Mutating an antibody Fv against a bacterial putative pterin-4-alpha-carbinolamine dehydratase

The target was a putative pterin-4-alpha-carbinolamine dehydratase from bacteria, with this sequence: MTLKEKTCIPCKEGIDPLQKEHYSPLLSQLEHGWNVVDEKYLEKTFLFKNFEIALEFTNRIGEIAENEGHHPDIFLSWGKVVVTLFTHKINGLSESDFILASKLEAPFQECQN

The starting Fv, numbered sequentially along each of its heavy and light chains, was: VH: EVQLLESGGGLVQPGGSLRLSCAASGFTFSSSFMSWVRQAPGKGLEWVSAIGFDGDDTYYADSVKGRFTISRDNSKNTLYLQMNSLRAEDTAVYYCAKIDTTIMYWGQGTLVTVSS VL: DIQMTQSPSSLSASVGDRVTITCRASQSIFSELNWYQQKPGKAPKLLIYAASKLQSGVPSRFSGSGSGTDFTLTISSLQPEDFATYYCQQNLLLYSSTFGQGTKVEIK

Predicted starting complex, target first:
Amino acid sequence: MTLKEKTCIPCKEGIDPLQKEHYSPLLSQLEHGWNVVDEKYLEKTFLFKNFEIALEFTNRIGEIAENEGHHPDIFLSWGKVVVTLFTHKINGLSESDFILASKLEAPFQECQN
Amino acid sequence: EVQLLESGGGLVQPGGSLRLSCAASGFTFSSSFMSWVRQAPGKGLEWVSAIGFDGDDTYYADSVKGRFTISRDNSKNTLYLQMNSLRAEDTAVYYCAKIDTTIMYWGQGTLVTVSS
Amino acid sequence: DIQMTQSPSSLSASVGDRVTITCRASQSIFSELNWYQQKPGKAPKLLIYAASKLQSGVPSRFSGSGSGTDFTLTISSLQPEDFATYYCQQNLLLYSSTFGQGTKVEIK
Repeated sequence: MTLKEKTCIPCKEGIDPLQKEHYSPLLSQLEHGWNVVDEKYLEKTFLFKNFEIALEFTNRIGEIAENEGHHPDIFLSWGKVVVTLFTHKINGLSESDFILASKLEAPFQECQN
Repeated sequence: EVQLLESGGGLVQPGGSLRLSCAASGFTFSSSFMSWVRQAPGKGLEWVSAIGFDGDDTYYADSVKGRFTISRDNSKNTLYLQMNSLRAEDTAVYYCAKIDTTIMYWGQGTLVTVSS
Repeated sequence: DIQMTQSPSSLSASVGDRVTITCRASQSIFSELNWYQQKPGKAPKLLIYAASKLQSGVPSRFSGSGSGTDFTLTISSLQPEDFATYYCQQNLLLYSSTFGQGTKVEIK
């Protein structure tokens, strides 16, 4: 099963966040541009033609996040969307962060002309 | 790979006009945000203007708004800056820049001197 | 506008010293921060992008860290060719990318 074929699963409280040796293989399965920040956040910047298209992307990924029950922080501005993922219950990274990230590439490609 | 070549700088009197050009190669120009950045002699870097892919969305620093016009010709892979009502404080090296996600690529710059 | 404040404005150091330059943004810019080196008479050269990623061809003695509002550029062992002015730049807002005021590094 690839990451994008999996479903986000809620994390149990008290579970340790993924460490570098465990999240590095997951990161390598994502498209270019995804980065882990402070060993805690999974983040990517998406660039678009204008504000309208950036907003369309934001709405599409918002729908995916609702369907998965796992929610990113989303910064939207003219031509740019920054997506930040982490699992609040464990104050760090879980597999669900990477599963959700993997599902954002299709809407990104569809929003590119 | 990315190459940006500015031209059109020179000496001009206060109140005068100049048009800067930037020839671009080594990337898909029509899919790139472009910008002008300037540096006055002995001073730091100052963002001047930016333009979106198709030229419809343009932005200006307050210091140049109403006097400068950024534009692009995607068929010629060229970025422009029309500078009107020039002032002494506009004296600077002007750099053409390409924006790619979080990276800015620079040309070599062209000097504009506004002096009597 | 997002204001970028660099510290220090200038410093002097010897070859082999560890040099640290800091940059603070007036609001969170995530990791949308670049570091540039500029030598006299030359255009700025990108060193670090996305706060911590080393640009191709840049020596590994340069490193960047930080996210949010506080960022650091480190030169682990200063070399004679590192005499330059260094700038940080926020690139979060494409329509108003702003620079720190610069840090001049002088070799003793």

All structures and binding effects described here were computed, and however plausible they look, none was measured.

The first candidate, heavy F33Y in CDR-H1, scored about level with the starting design, which remained the reference. The phenylalanine had rested against target W78. Tyrosine did the same, and its hydroxyl allowed a hydrogen bond to the backbone of target F48. Light S31 gained a backbone hydrogen bond to target E43 and light L93 met target F75, but the salt bridge between heavy D54 and target K49 disappeared. The gains and the loss may have cancelled out.

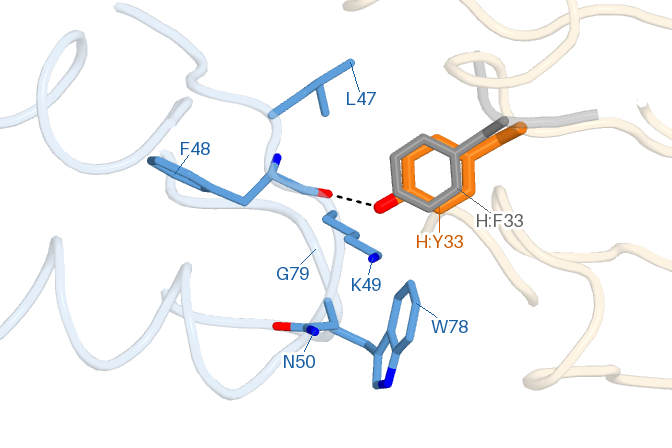
Heavy F33Y near target F48, K49 and W78, with the old side chain in gray, the new one in orange and target residues in blue. Throughout, dashed lines are the polar contacts of just the one model drawn; a bond that most other predictions lack is treated as absent in the text.

Heavy T102Y, in CDR-H3, outperformed the reference in silico and took its place. The threonine had made no lasting contact with the target. The longer tyrosine reached target T45, on a strand, lying against it and hydrogen bonding to both its backbone and its side chain. Tyrosine offers a broad ring and a polar group together, which probably suited a threonine that has both a methyl and a hydroxyl.

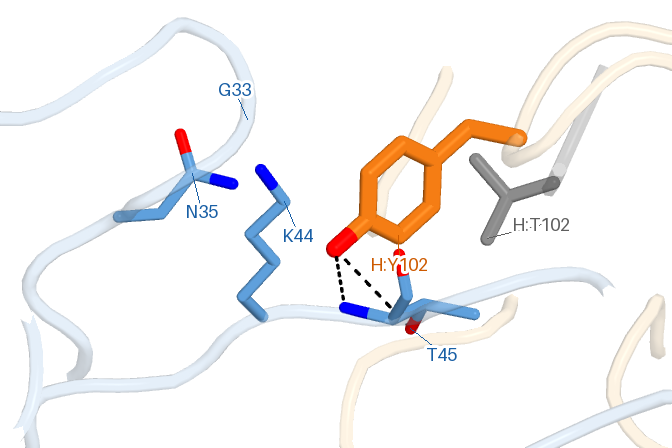
Heavy T102Y with target G33, N35, K44 and T45.

With heavy F33W, the modelled interaction got weaker, and the mutation was dropped. Tryptophan leaned on target W78 just as phenylalanine had, so the contacts did not explain the decline. Since tyrosine had been tolerated here, the site may have had room for a single ring but accommodated a fused pair less well.

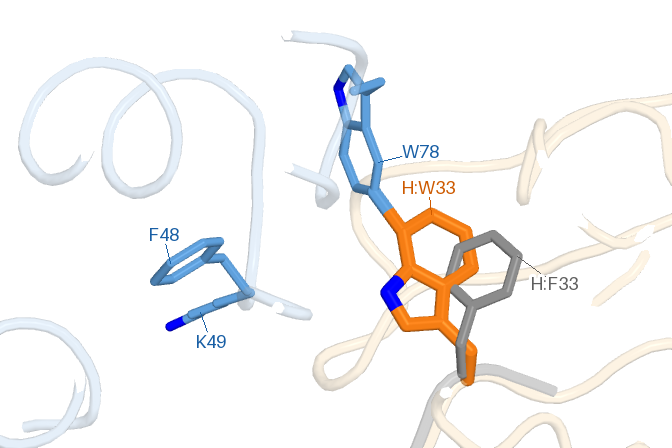
Heavy F33W with target F48, K49 and W78.

Heavy D54E, in CDR-H2, made little difference to the prediction and was not kept. Glutamate preserved the aspartate's salt bridge with target K49, and its longer chain also lay against the lysine. Elsewhere, light F30 picked up target E43, while heavy Y102 lost its bond to the side chain of target T45. Either acid seemed able to pair with the flexible lysine.

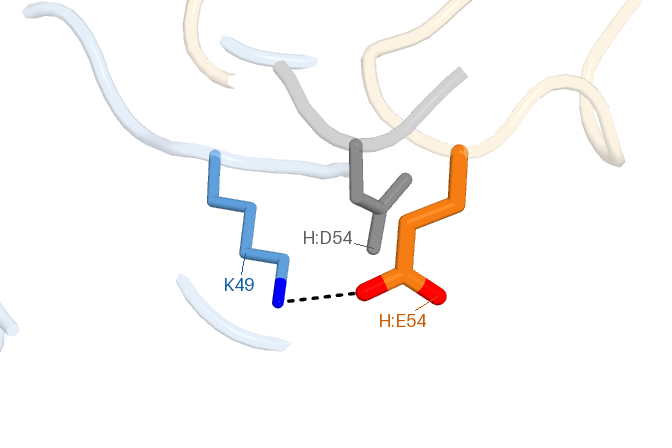
Heavy D54E with target K49.

Heavy G52F, also in CDR-H2, scored far below the reference and was discarded. The glycine had only grazed target W78, and phenylalanine found no stable partner. Instead, the binding pose moved. Heavy F53 swapped target K49 for W78, heavy D54 lost its salt bridge, and heavy D57 came away from target W78. New contacts from heavy Y102 to target L47 and from light F30 to target E43 did not make up for this. The glycine was probably valuable for being small, letting its neighbors settle against the target.

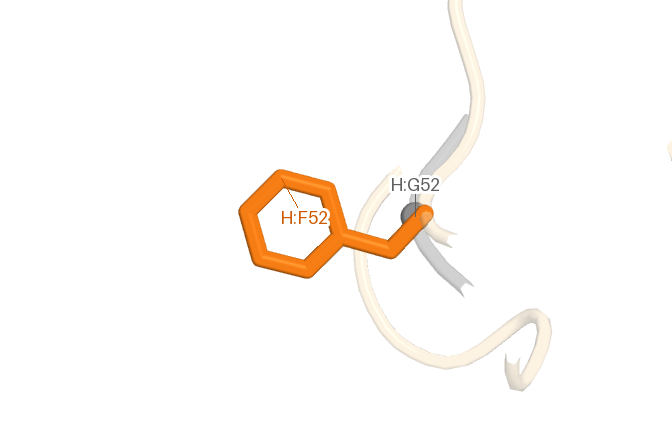
Heavy G52F, with the old binder laid onto the new pose and no target residue near enough to be drawn.

The predicted effect of light L94F, in CDR-L3, was negative, so leucine stayed. It had nestled against target L47, G79 and K80, where its branched hydrocarbon could meet another leucine, an exposed glycine and the nonpolar stem of a lysine. Phenylalanine gave these up for target W78 alone, and heavy Y102 lost its side-chain bond to target T45. The flat ring apparently could not fill the same space, despite being hydrophobic too.

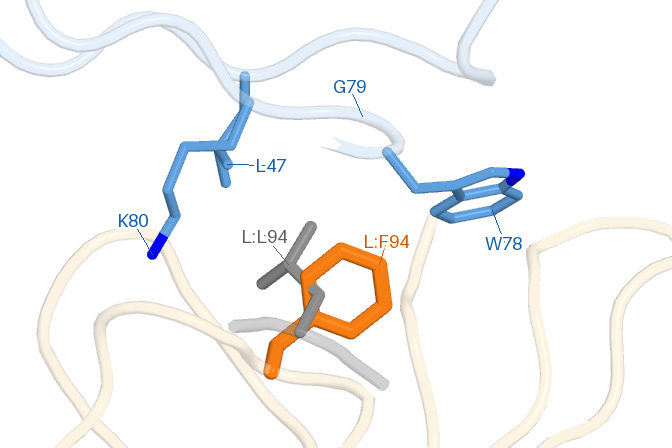
Light L94F with target L47, W78, G79 and K80.

Heavy D57G, in CDR-H2, left the modelled interaction essentially unchanged, and the reference stood. The aspartate had lain against target W78, which glycine hardly reached, while heavy D54 added close contact with target K49. That a whole side chain could be removed so cheaply suggested that it contributed little in this design, or that the neighboring gain covered the loss.

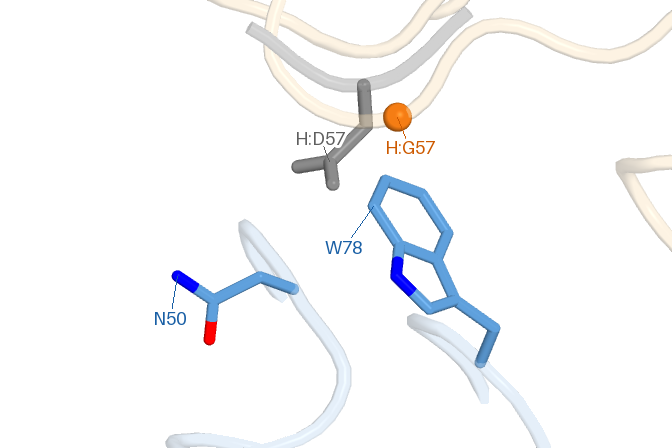
Heavy D57G with target N50 and W78.

By the model, light L94P was far less likely to bind, and it was rejected. The complex could not be placed with confidence, so there were no reliable contacts to compare with those of leucine at target L47, G79 and K80. Proline has a shorter reach and restricts the backbone, and either property might have spoiled the fit of CDR-L3.

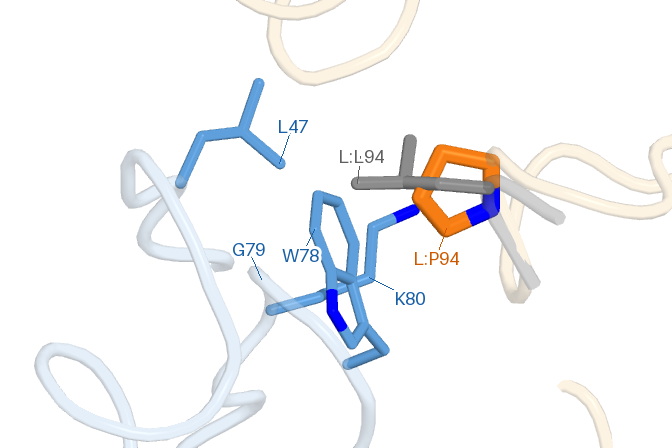
Light L94P with target L47, W78, G79 and K80.

Heavy Y102R underperformed in silico, and tyrosine was retained. Arginine merely brushed target L47, abandoning the packing and hydrogen bonds at target T45. Heavy T101 also left target T45, light L94 left target L47, and the heavy D54 salt bridge broke, although light F30 gained target E43. Length and hydrogen-bonding capacity were evidently not enough. With both threonine and arginine faring worse than tyrosine, the rigid ring probably mattered.

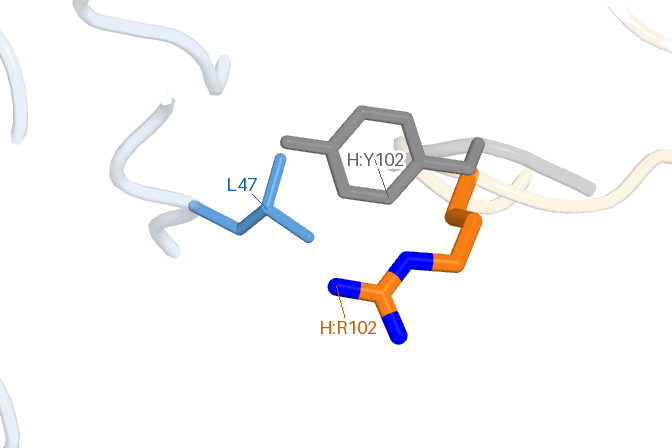
Heavy Y102R with target L47, the old binder laid onto the new pose.

Light L94S made the modelled interaction much weaker and was set aside. The small, polar serine lost leucine's hold on target L47, G79 and K80 and scarcely reached target W78. The damage extended to the heavy chain, where Y102 lost its packing and side-chain bond with target T45, and D54 its salt bridge. Only a contact between light F30 and target E43 was gained. Leucine thus appeared to help seat the whole Fv.

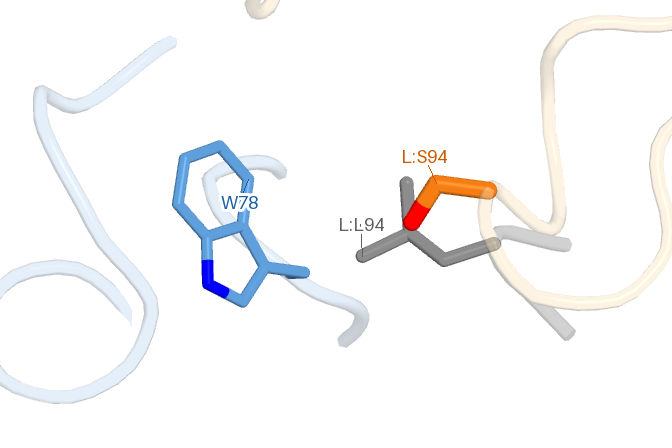
Light L94S with target W78, the old binder laid onto the new pose.

Light E32L, in CDR-L1, scored above the reference and was carried forward alongside heavy T102Y. The glutamate had looked well employed, touching and hydrogen bonding to target T45 and forming a salt bridge with target K80. Leucine kept only the packing on target T45. Light S31 gained a backbone hydrogen bond to target E43, and heavy Y102 lost its side-chain bond to target T45. One plausible reading was that the glutamate's bonds did not repay the cost of stripping water from its charge, a cost that leucine avoided.

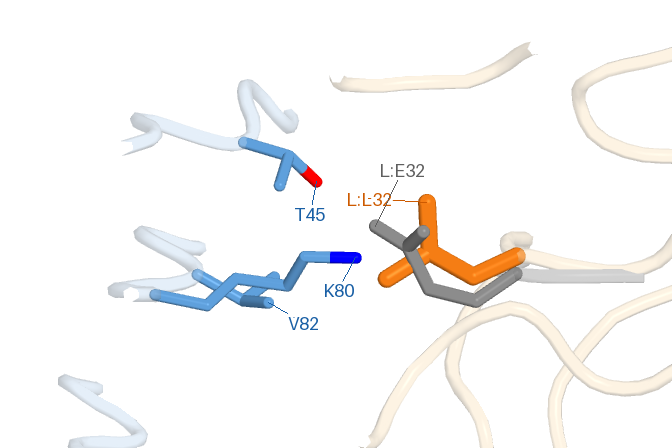
Light E32L with target T45, K80 and V82.

For heavy T101N, in CDR-H3, the predicted effect was negative, and the reference held. Threonine had sat against target T45. Asparagine instead bonded to that residue's backbone and touched target L47. Meanwhile, light L32 lost target T45, light S31 lost its backbone bond to target E43, and heavy F33 lost a contact it had acquired with target K49. The new hydrogen bond seemed to come at the expense of the surrounding fit.

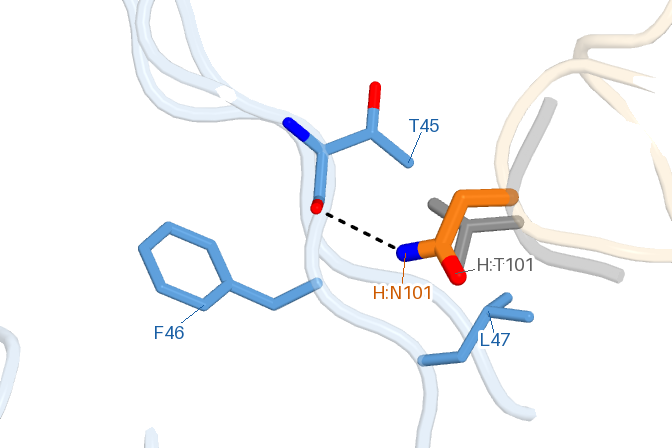
Heavy T101N with target T45, F46 and L47.

Light Y95E, in CDR-L3, was more likely to bind, by the model, and became the new reference. Both tyrosine and glutamate lay against target W78, so the ring was not required for that contact. The gain appeared on the other chain, where heavy D57 formed a hydrogen bond to target W78. A slimmer side chain may have let the tryptophan settle within reach of the aspartate. No salt bridge appeared to suggest a direct role for the new charge.

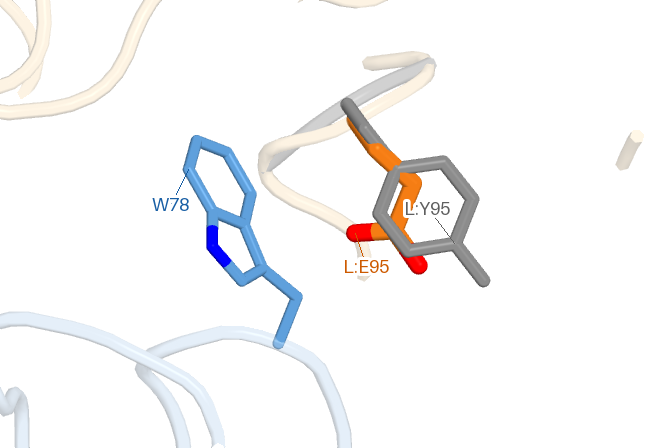
Light Y95E with target W78.

Light F30Y, in CDR-L1, performed about as well as the reference in silico and was not adopted. Either ring covered target F75 and V82, a hydrophobic patch on the strands. The added hydroxyl found no partner, which suggested that the ring was doing the work.

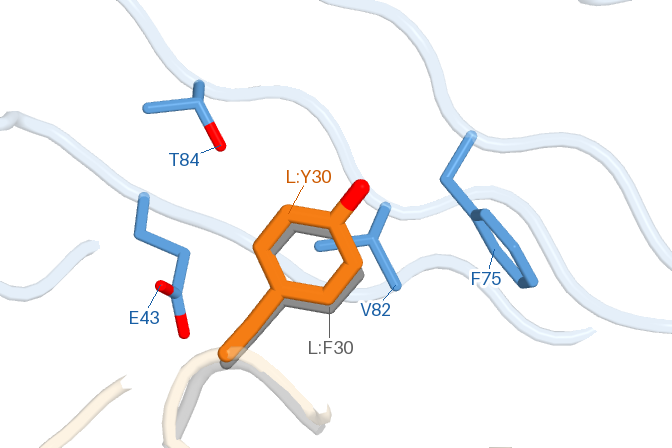
Light F30Y with target E43, F75, V82 and T84.

Light L94Y scored far below the reference, which was therefore kept. By now, leucine touched target W78 as well as L47, G79 and K80. Tyrosine retained these except for target G79, but heavy F33 came away from target L47 and K49, and heavy D57 lost its hydrogen bond to target W78. The larger ring may have propped the interface apart. Together with phenylalanine, proline and serine, it pointed to a site that closely matched leucine's size and shape.

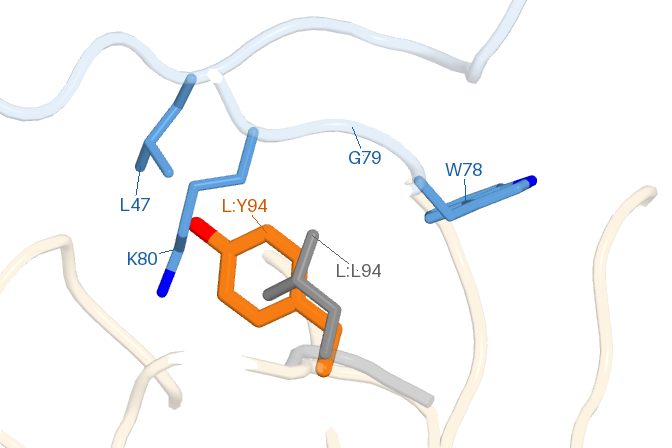
Light L94Y with target L47, W78, G79 and K80.

The best design was heavy T102Y + light E32L + light Y95E. It scored far above the starting Fv and had a confidently predicted interface. Its sequence was: VH: EVQLLESGGGLVQPGGSLRLSCAASGFTFSSSFMSWVRQAPGKGLEWVSAIGFDGDDTYYADSVKGRFTISRDNSKNTLYLQMNSLRAEDTAVYYCAKIDTYIMYWGQGTLVTVSS VL: DIQMTQSPSSLSASVGDRVTITCRASQSIFSLLNWYQQKPGKAPKLLIYAASKLQSGVPSRFSGSGSGTDFTLTISSLQPEDFATYYCQQNLLLESSTFGQGTKVEIK

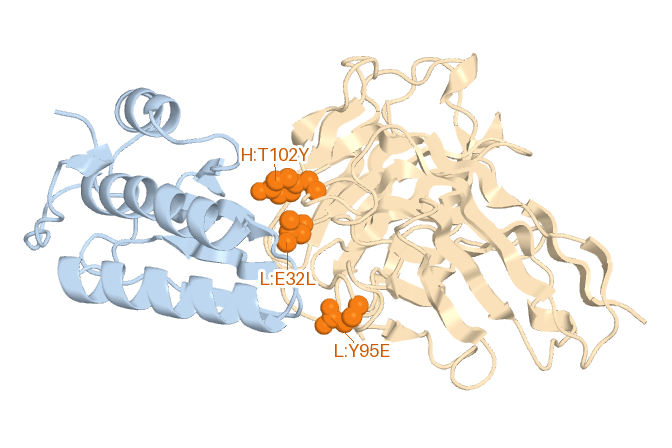
The whole final complex, with the target in pale blue, the Fv in pale orange and the side chains that differ from the start as orange spheres.

Overall, the predictions favored close packing around target T45, with tyrosine at heavy 102, threonine at heavy 101 and nonpolar leucine at light 32, even at the price of a salt bridge to target K80. The surface formed by target L47, W78, G79 and K80 was best served by leucine at light 94, the most demanding position tested. Around target W78, the model preferred a single aromatic ring at heavy 33, glycine at heavy 52 and glutamate over tyrosine at light 95. Either acid suited heavy 54, opposite target K49, and either phenylalanine or tyrosine suited light 30, over target F75 and V82. Backbone bonds from light N91 and L92 to target K80 persisted, as did bonds from light K53 and framework S67 to target N35 and D38, though these positions were never varied.

The predictions argued against extra bulk at heavy 33 and 52, arginine at heavy 102, asparagine at heavy 101, and aromatic, small polar or proline residues at light 94. They favored side chains that fitted the target while leaving neighboring contacts in place, and an added hydrogen bond alone was no guarantee of a better design.